# Designing a minibinder against a RelE/ParE family toxin

The target is a type II toxin-antitoxin system RelE/ParE family toxin from Bacillota.

Target sequence: MKFQIELTERADRDLRNIFLYIALDLGSSKNAEKQVNRLWTAIHSLNELPERYRRYEKEPWYSRGIRIFPIDNYVALYIPYTEEQIVRIVMIMYSGRDISEQLNMV

Starting binder: DEEKIIKEALEIFRRRQDWKKFRKEVKELLEKNGYEFEPEEKPGSSPLMSMLAYLINAMRYLRAQKEKRKKQ

Co-folded model of the target and the binder:
Amino acid sequence: MKFQIELTERADRDLRNIFLYIALDLGSSKNAEKQVNRLWTAIHSLNELPERYRRYEKEPWYSRGIRIFPIDNYVALYIPYTEEQIVRIVMIMYSGRDISEQLNMV
Amino acid sequence: DEEKIIKEALEIFRRRQDWKKFRKEVKELLEKNGYEFEPEEKPGSSPLMSMLAYLINAMRYLRAQKEKRKKQ
């Protein structure tokens, strides 16, 4: 029933970079803590019903099962593996970025 | 000043991806500035969570020390 959440190395770096941007560039370590906690809680909610968010419609990522989970001004791109009961968090990015461009760099 | 030390800890977090090296550098940073930072450590579920929890604890500790100074 419950899935295990697995962050890729890229998703780990994304969370760290989001925290650092808010803490250092925007100058608010308190807001950085709040944002990362919210992102962490949200992505771990994918342990239930991980197929509830839409698939990214461009190939080859549609066939690969990439799904888009909007969280605040970010999106988490992830793949549920139902037989293994794992949700792999592929990356977390600001929602204004080009998803296709970012996926090609992985 | 505690805010400057917080900024230095954030810079260490930016460049370090190894939990043990991060922990050592942040602890040393606080000690060289006269603070005895001995948080109760509860292991994180991942290296990222361990580093983030340690960083947050260090920031909270430094802010508490700043408040103690203001009461004097």

All structures and changes in binding described here are computed predictions, with no laboratory measurement behind them.

## Around the target's Phe19

Trial 1. Binder Leu48, in helix 3, rests against target Asp12, Leu15 and Arg16, while nearby Leu52 meets target Phe19. Is the Leu48Met + Leu52Ala variant predicted to bind more tightly than the starting design?

Result: No, less tightly. Met48 retains only Arg16, and Ala52 still reaches Phe19. The binder shifts, forming new contacts but drawing its Leu10 away from target Phe19 and Ala23 and its Met49 away from target Trp40. The smaller alanine may let the helix settle differently, though either substitution could be responsible.

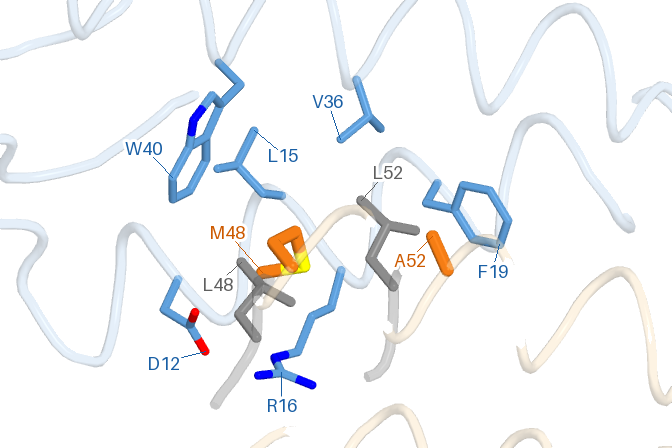
Leu48Met + Leu52Ala near target Asp12, Leu15, Arg16 and Phe19, with old side chains gray, new ones orange and target residues blue. Throughout, dashed lines are the polar contacts of just the one model drawn; the text follows the consensus of the predictions, so the two can differ.

Trial 2. Binder Phe13, in helix 1, lies against target Arg16, Phe19 and Leu20, and Leu52 also touches Phe19. Does Phe13Ile + Leu52Asn improve predicted recognition of the target?

Result: No, recognition worsens greatly, and no reliable binding arrangement emerges. Removing an aromatic ring while placing a polar amide beside Phe19 probably undermines a hydrophobic cluster.

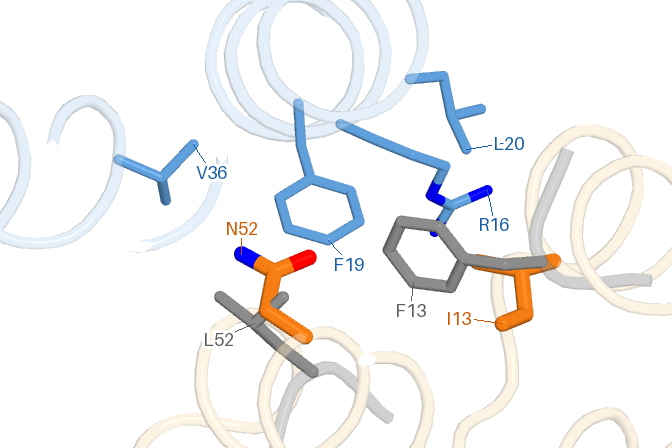
Phe13Ile + Leu52Asn near target Arg16, Phe19, Leu20 and Val36.

Trial 3. Binder Leu10, in helix 1, covers target Phe19, Ala23 and Leu24, while Ser45, in a loop, only grazes target Trp40. Should Leu10Phe + Ser45Pro be avoided?

Result: Yes, predicted binding drops. Pro45 settles against Trp40, but Phe10 loses Phe19 while keeping Ala23 and Leu24. A flat ring may fit this patch poorly, or proline may constrain the loop unfavorably.

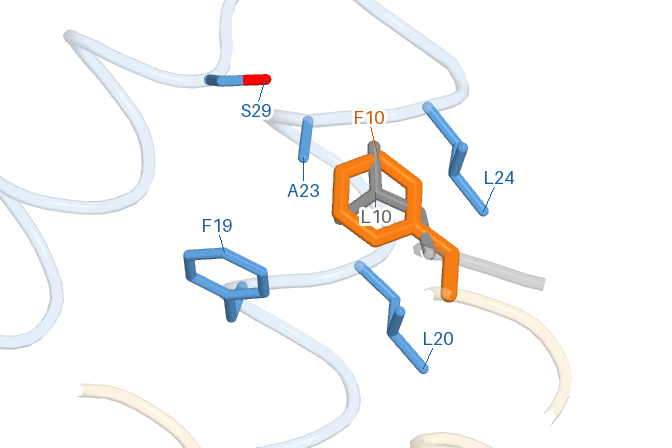
Leu10Phe near target Phe19, Leu20, Ala23 and Leu24.

Trial 4. In binder helix 3, Leu52 contacts target Phe19 and Arg60 forms a salt bridge with target Glu33. Is the Leu52Val + Arg60Tyr variant expected to bind less or more avidly than the starting design?

Result: Less avidly. Val52 keeps Phe19, but Tyr60 merely brushes target Lys30, and binder Leu10 slips off target Ala23. The lost charge pair is a plausible cause, although the shorter valine may contribute.

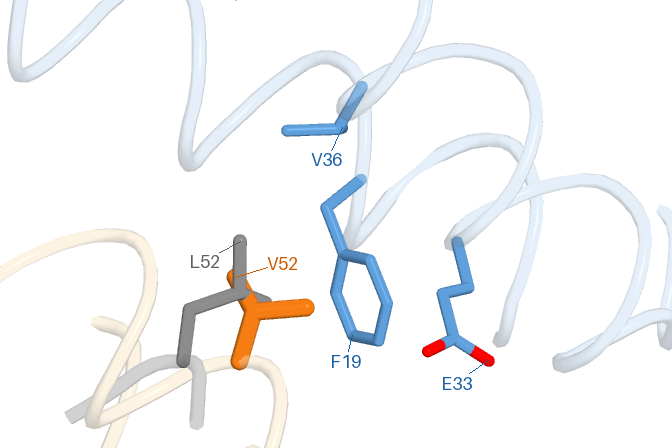
Leu52Val near target Phe19, Glu33 and Val36.

## Helix 1 and the adjoining loop

Trial 5. Binder Gln17, in the loop after helix 1, leans on target Arg16. Is the Gln17Asn variant predicted to bind more tightly than the starting design, still the best so far?

Result: No, about as tightly, and it is not kept. The shorter Asn17 has no lasting contact with the target, suggesting that the glutamine's contact contributes little.

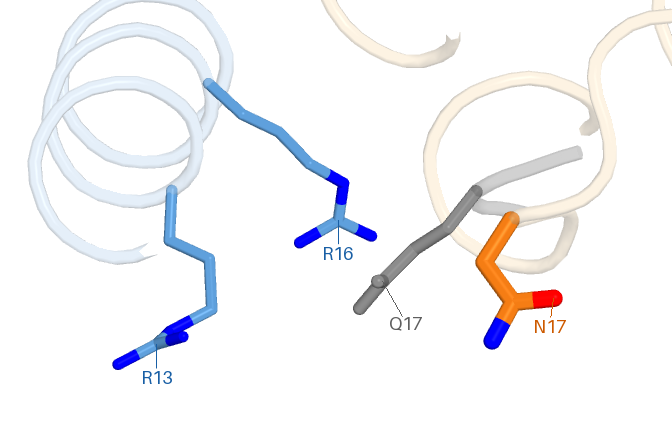
Gln17Asn near target Arg13 and Arg16.

Trial 6. Binder Arg14, in helix 1, touches target Leu20 and makes a backbone hydrogen bond with target Arg16, which Gln17 also contacts. Does Arg14Lys + Gln17Asp improve predicted recognition?

Result: Yes, recognition improves, and this becomes the best design so far. Lys14 preserves both interactions, Asp17 has no persistent partner, and binder Leu48 gains target Arg13. Trading away an amide for a negative charge may suit the neighborhood of target Arg13 and Arg16, but no salt bridge appears, and neither substitution can be credited separately.

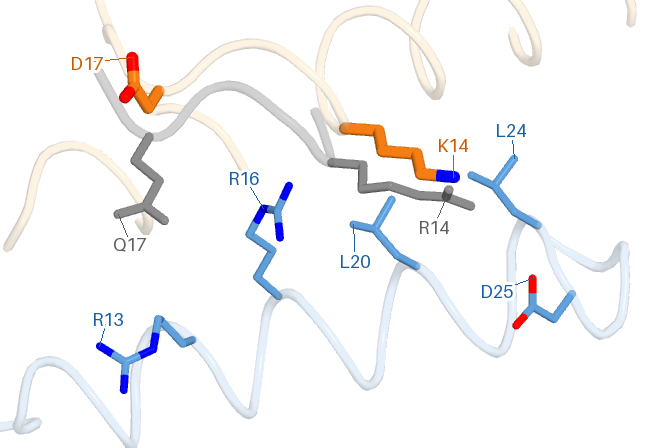
Arg14Lys + Gln17Asp near target Arg13, Arg16, Leu20 and Leu24.

Trial 7. Binder Phe13 now lies against target Arg16 and Leu20, and Arg60 both touches and pairs with target Glu33. Should Phe13Leu + Arg60Tyr be avoided?

Result: Yes, predicted binding drops sharply, leaving no dependable model of the complex. Tyr60 still allowed a bound arrangement in trial 4, which hints that the Phe13 ring matters, though the two variants differ elsewhere too.

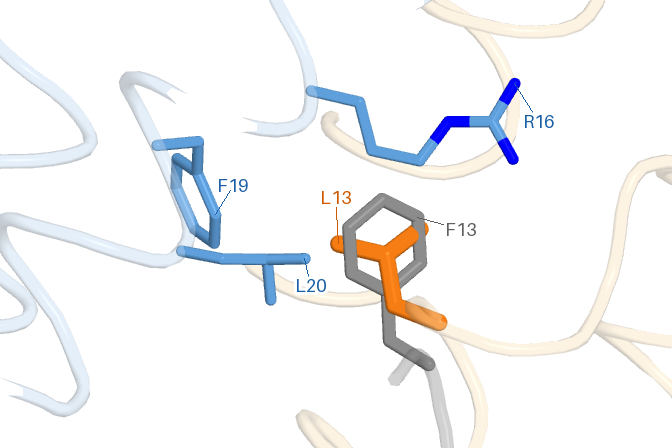
Phe13Leu near target Arg16, Phe19 and Leu20.

## Along helix 3

Trial 8. Binder Leu55 and Ile56 both meet target Phe19, and Ile56 also meets target Glu33. Is the Leu55Phe + Ile56Glu variant expected to bind less or more avidly than the best design so far?

Result: Far less avidly. Phe55 keeps Phe19 and adds target Ser29, but Glu56 brings a negative charge close to Glu33. Contacts rearrange along the helix, with binder Met49 leaving target Asp12 and Leu15. Repulsion is the likelier culprit, although the larger ring is not tested alone.

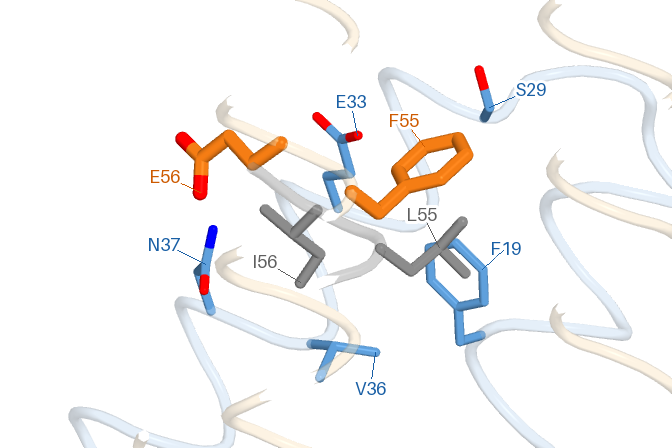
Leu55Phe + Ile56Glu near target Phe19, Ser29, Glu33 and Val36.

Trial 9. Binder Leu48 sits against target Asp12, Arg13 and Arg16. Is the Leu48Trp variant predicted to bind more tightly than the best design so far?

Result: No, much less tightly. Trp48 touches target Leu15 and Arg16 but gives up Asp12 and Arg13, and neighboring Met49 loses Asp12 and Leu15. The bulky indole seems to crowd its neighbor and disturb how the helix lies.

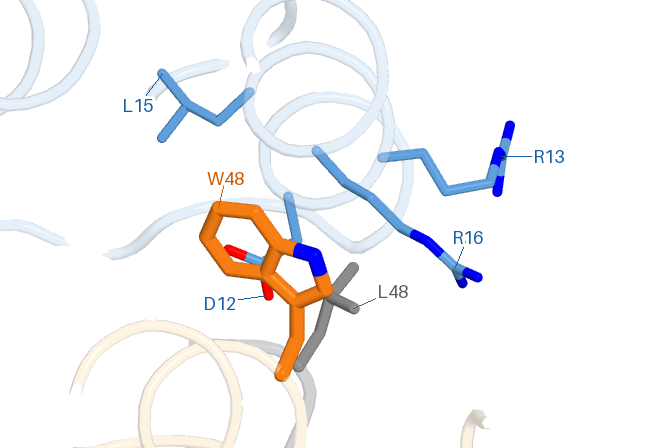
Leu48Trp near target Asp12, Arg13, Leu15 and Arg16.

Trial 10. Binder Met49 spans target Asp12, Leu15 and Trp40, while Arg60 holds its salt bridge with target Glu33. Does Met49Leu + Arg60Glu improve predicted recognition?

Result: No, recognition worsens markedly. Leu49 misses Leu15, and Glu60 sets one carboxylate against another at Glu33. Turning attraction into repulsion probably does much of the harm, and leucine's shorter reach may add to it.

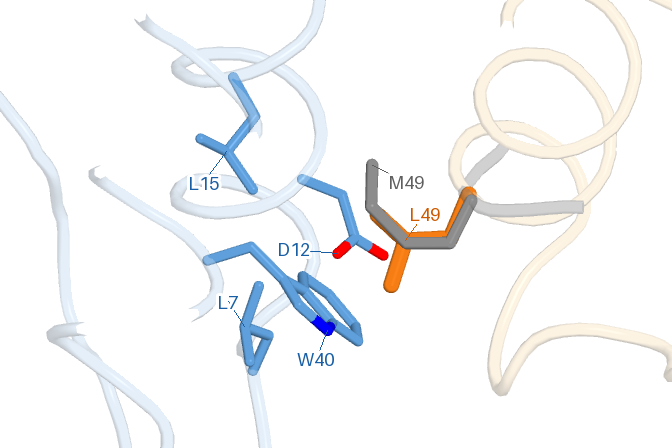
Met49Leu near target Asp12, Leu15 and Trp40.

Trial 11. Binder Ile56 touches target Phe19 and Glu33, one helical turn from the Arg60 salt bridge to Glu33. Should Ile56Tyr + Arg60Met be avoided?

Result: Yes, predicted binding falls steeply, and the binder finds no convincing placement. Methionine offers length without charge, and tyrosine may be too large for the space isoleucine occupies.

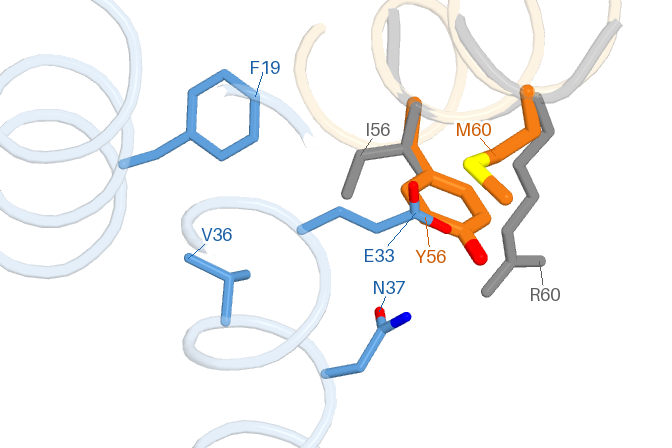
Ile56Tyr + Arg60Met, laid onto the earlier design's pose, near target Phe19, Glu33, Val36 and Asn37.

Trial 12. Binder Arg63 hydrogen-bonds to target Ser29, rests on target Lys30 and forms a salt bridge with target Glu33. Is the Arg63Leu variant expected to bind less or more avidly than the best design so far?

Result: Far less avidly, with no trustworthy bound structure. Leucine can supply neither the hydrogen bond nor the charge, so this polar patch appears to need more than hydrophobic contact.

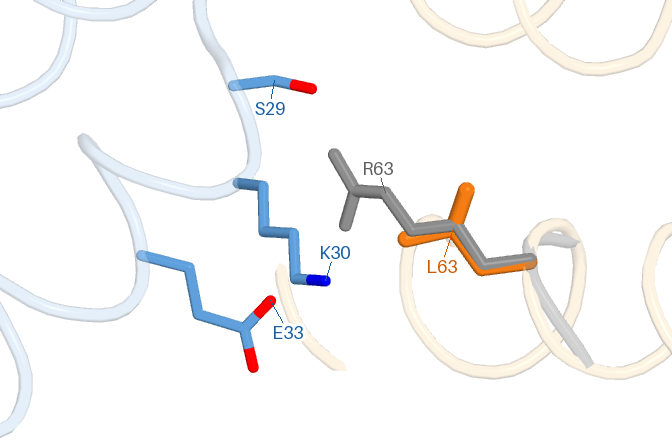
Arg63Leu, laid onto the earlier design's pose, near target Ser29, Lys30 and Glu33.

Trial 13. Binder Arg60 lies along target Glu33 and pairs with its charge. Is the Arg60Leu variant predicted to bind more tightly than the best design so far?

Result: No, much less tightly, and its position on the target becomes uncertain. This substitution isolates position 60, supporting the inference that the salt bridge matters and that its loss also hurts in the earlier pairs.

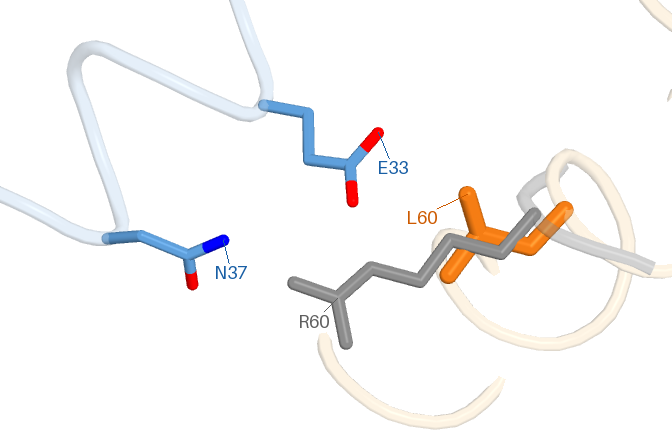
Arg60Leu near target Glu33 and Asn37.

Trial 14. Binder Leu48 contacts target Asp12, Arg13 and Arg16. Does Leu48Ile improve predicted recognition?

Result: Yes, recognition improves, making this the best design so far. Ile48 keeps the same partners, and binder Phe13 gains a backbone hydrogen bond with Arg16. Isoleucine branches closer to the backbone and may subtly adjust the fit. The new bond is an incomplete explanation, since it also appears in the poorer variants of trials 1 and 10.

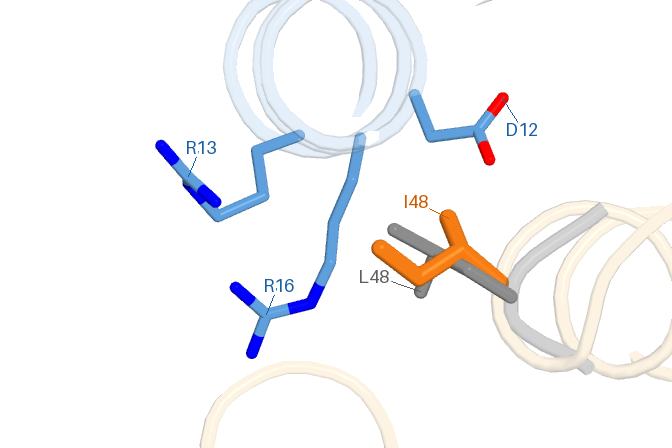
Leu48Ile near target Asp12, Arg13 and Arg16.

## The contact faces of helices 1 and 3

Trial 15. In binder helix 1, Leu10 covers target Phe19, Ala23 and Leu24, while Glu11 hardly reaches Leu24. Should Leu10Ile + Glu11Met be avoided?

Result: No, it boosts predicted binding, and both substitutions are carried forward. Ile10 retains leucine's partners and Met11 lies against Leu24, although binder Ile56 loses Phe19. Replacing a carboxylate with a nonpolar chain plausibly extends the hydrophobic patch, but Ile10 may share the credit.

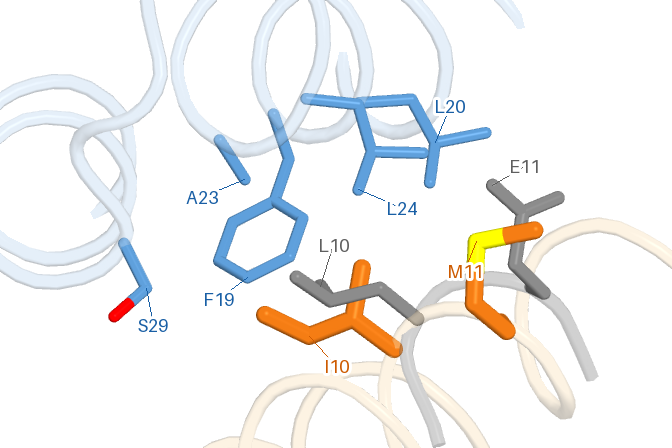
Leu10Ile + Glu11Met near target Phe19, Leu20, Ala23 and Leu24.

Trial 16. In binder helix 3, Met59 touches target Phe19 and Ser29, beside the Arg60 salt bridge to target Glu33. Is the Met59Tyr + Arg60Asn variant expected to bind less or more avidly than the best design so far?

Result: Far less avidly, and no credible complex is modelled. Asparagine is polar but short and neutral, so it cannot reproduce the salt bridge. That loss could suffice, leaving the effect of Tyr59 unknown.

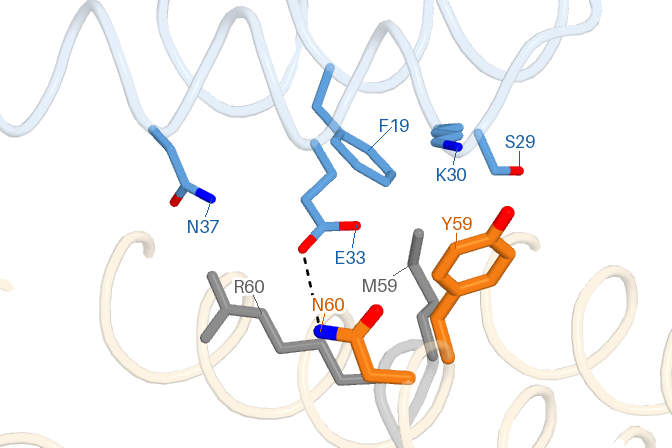
Met59Tyr + Arg60Asn near target Phe19, Ser29, Lys30 and Glu33.

Trial 17. Binder Ile48 rests against target Asp12, Arg13 and Arg16. Is the Ile48Leu variant predicted to bind more tightly than the best design so far?

Result: No, about as tightly, so Ile48 stays. Leu48 has the same partners, while the backbone hydrogen bond from binder Phe13 to Arg16 disappears. Since this reversal of trial 14 changes little, isoleucine's advantage may be small or depend on the rest of the binder.

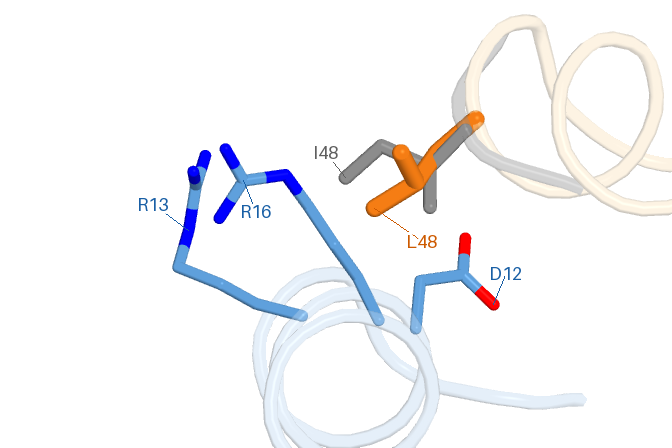
Ile48Leu near target Asp12, Arg13 and Arg16.

## What the target wants

The best design overall comes from trial 15 and carries Leu10Ile + Glu11Met + Arg14Lys + Gln17Asp + Leu48Ile. It is predicted to bind far better than the starting design, with a confidently modelled interface.

Final binder: DEEKIIKEAIMIFKRRDDWKKFRKEVKELLEKNGYEFEPEEKPGSSPIMSMLAYLINAMRYLRAQKEKRKKQ

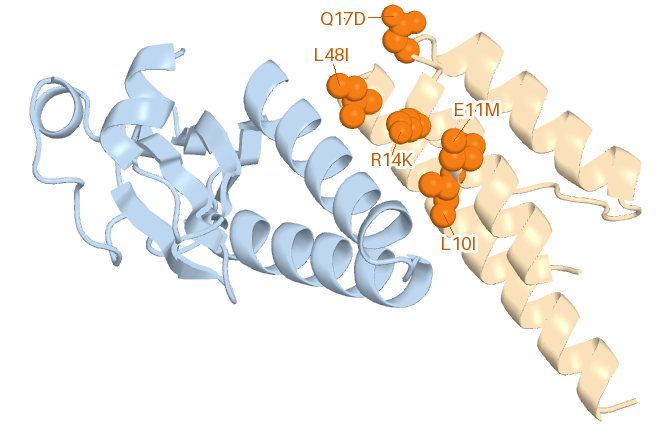
The final complex, with the target pale blue, the binder pale orange and side chains that differ from the start as orange spheres.

The predictions favor a hydrophobic center around target Phe19, supplied by binder Ile10, Phe13, Leu52, Leu55 and Met59, with Met11 extending it to target Leu24. They support keeping an aromatic ring at 13 and medium-sized aliphatic chains at 10, 52, 55 and 56, though these positions are only tested in pairs.

Near target Asp12 and Arg16, they favor isoleucine or leucine at binder position 48, beside a flexible Met49 that reaches target Leu15 and Trp40. Binder Phe13 and Lys14 add backbone hydrogen bonds with Arg16, and Ser46 hydrogen-bonds to Asp12. Position 17 seems to need no direct contact.

At the polar patch, the predictions favor arginine at binder position 60, paired with target Glu33, and at 63, against target Ser29 and Lys30. They argue against replacing either arginine, placing a negative charge near Glu33, or putting a side chain as bulky as tryptophan at 48.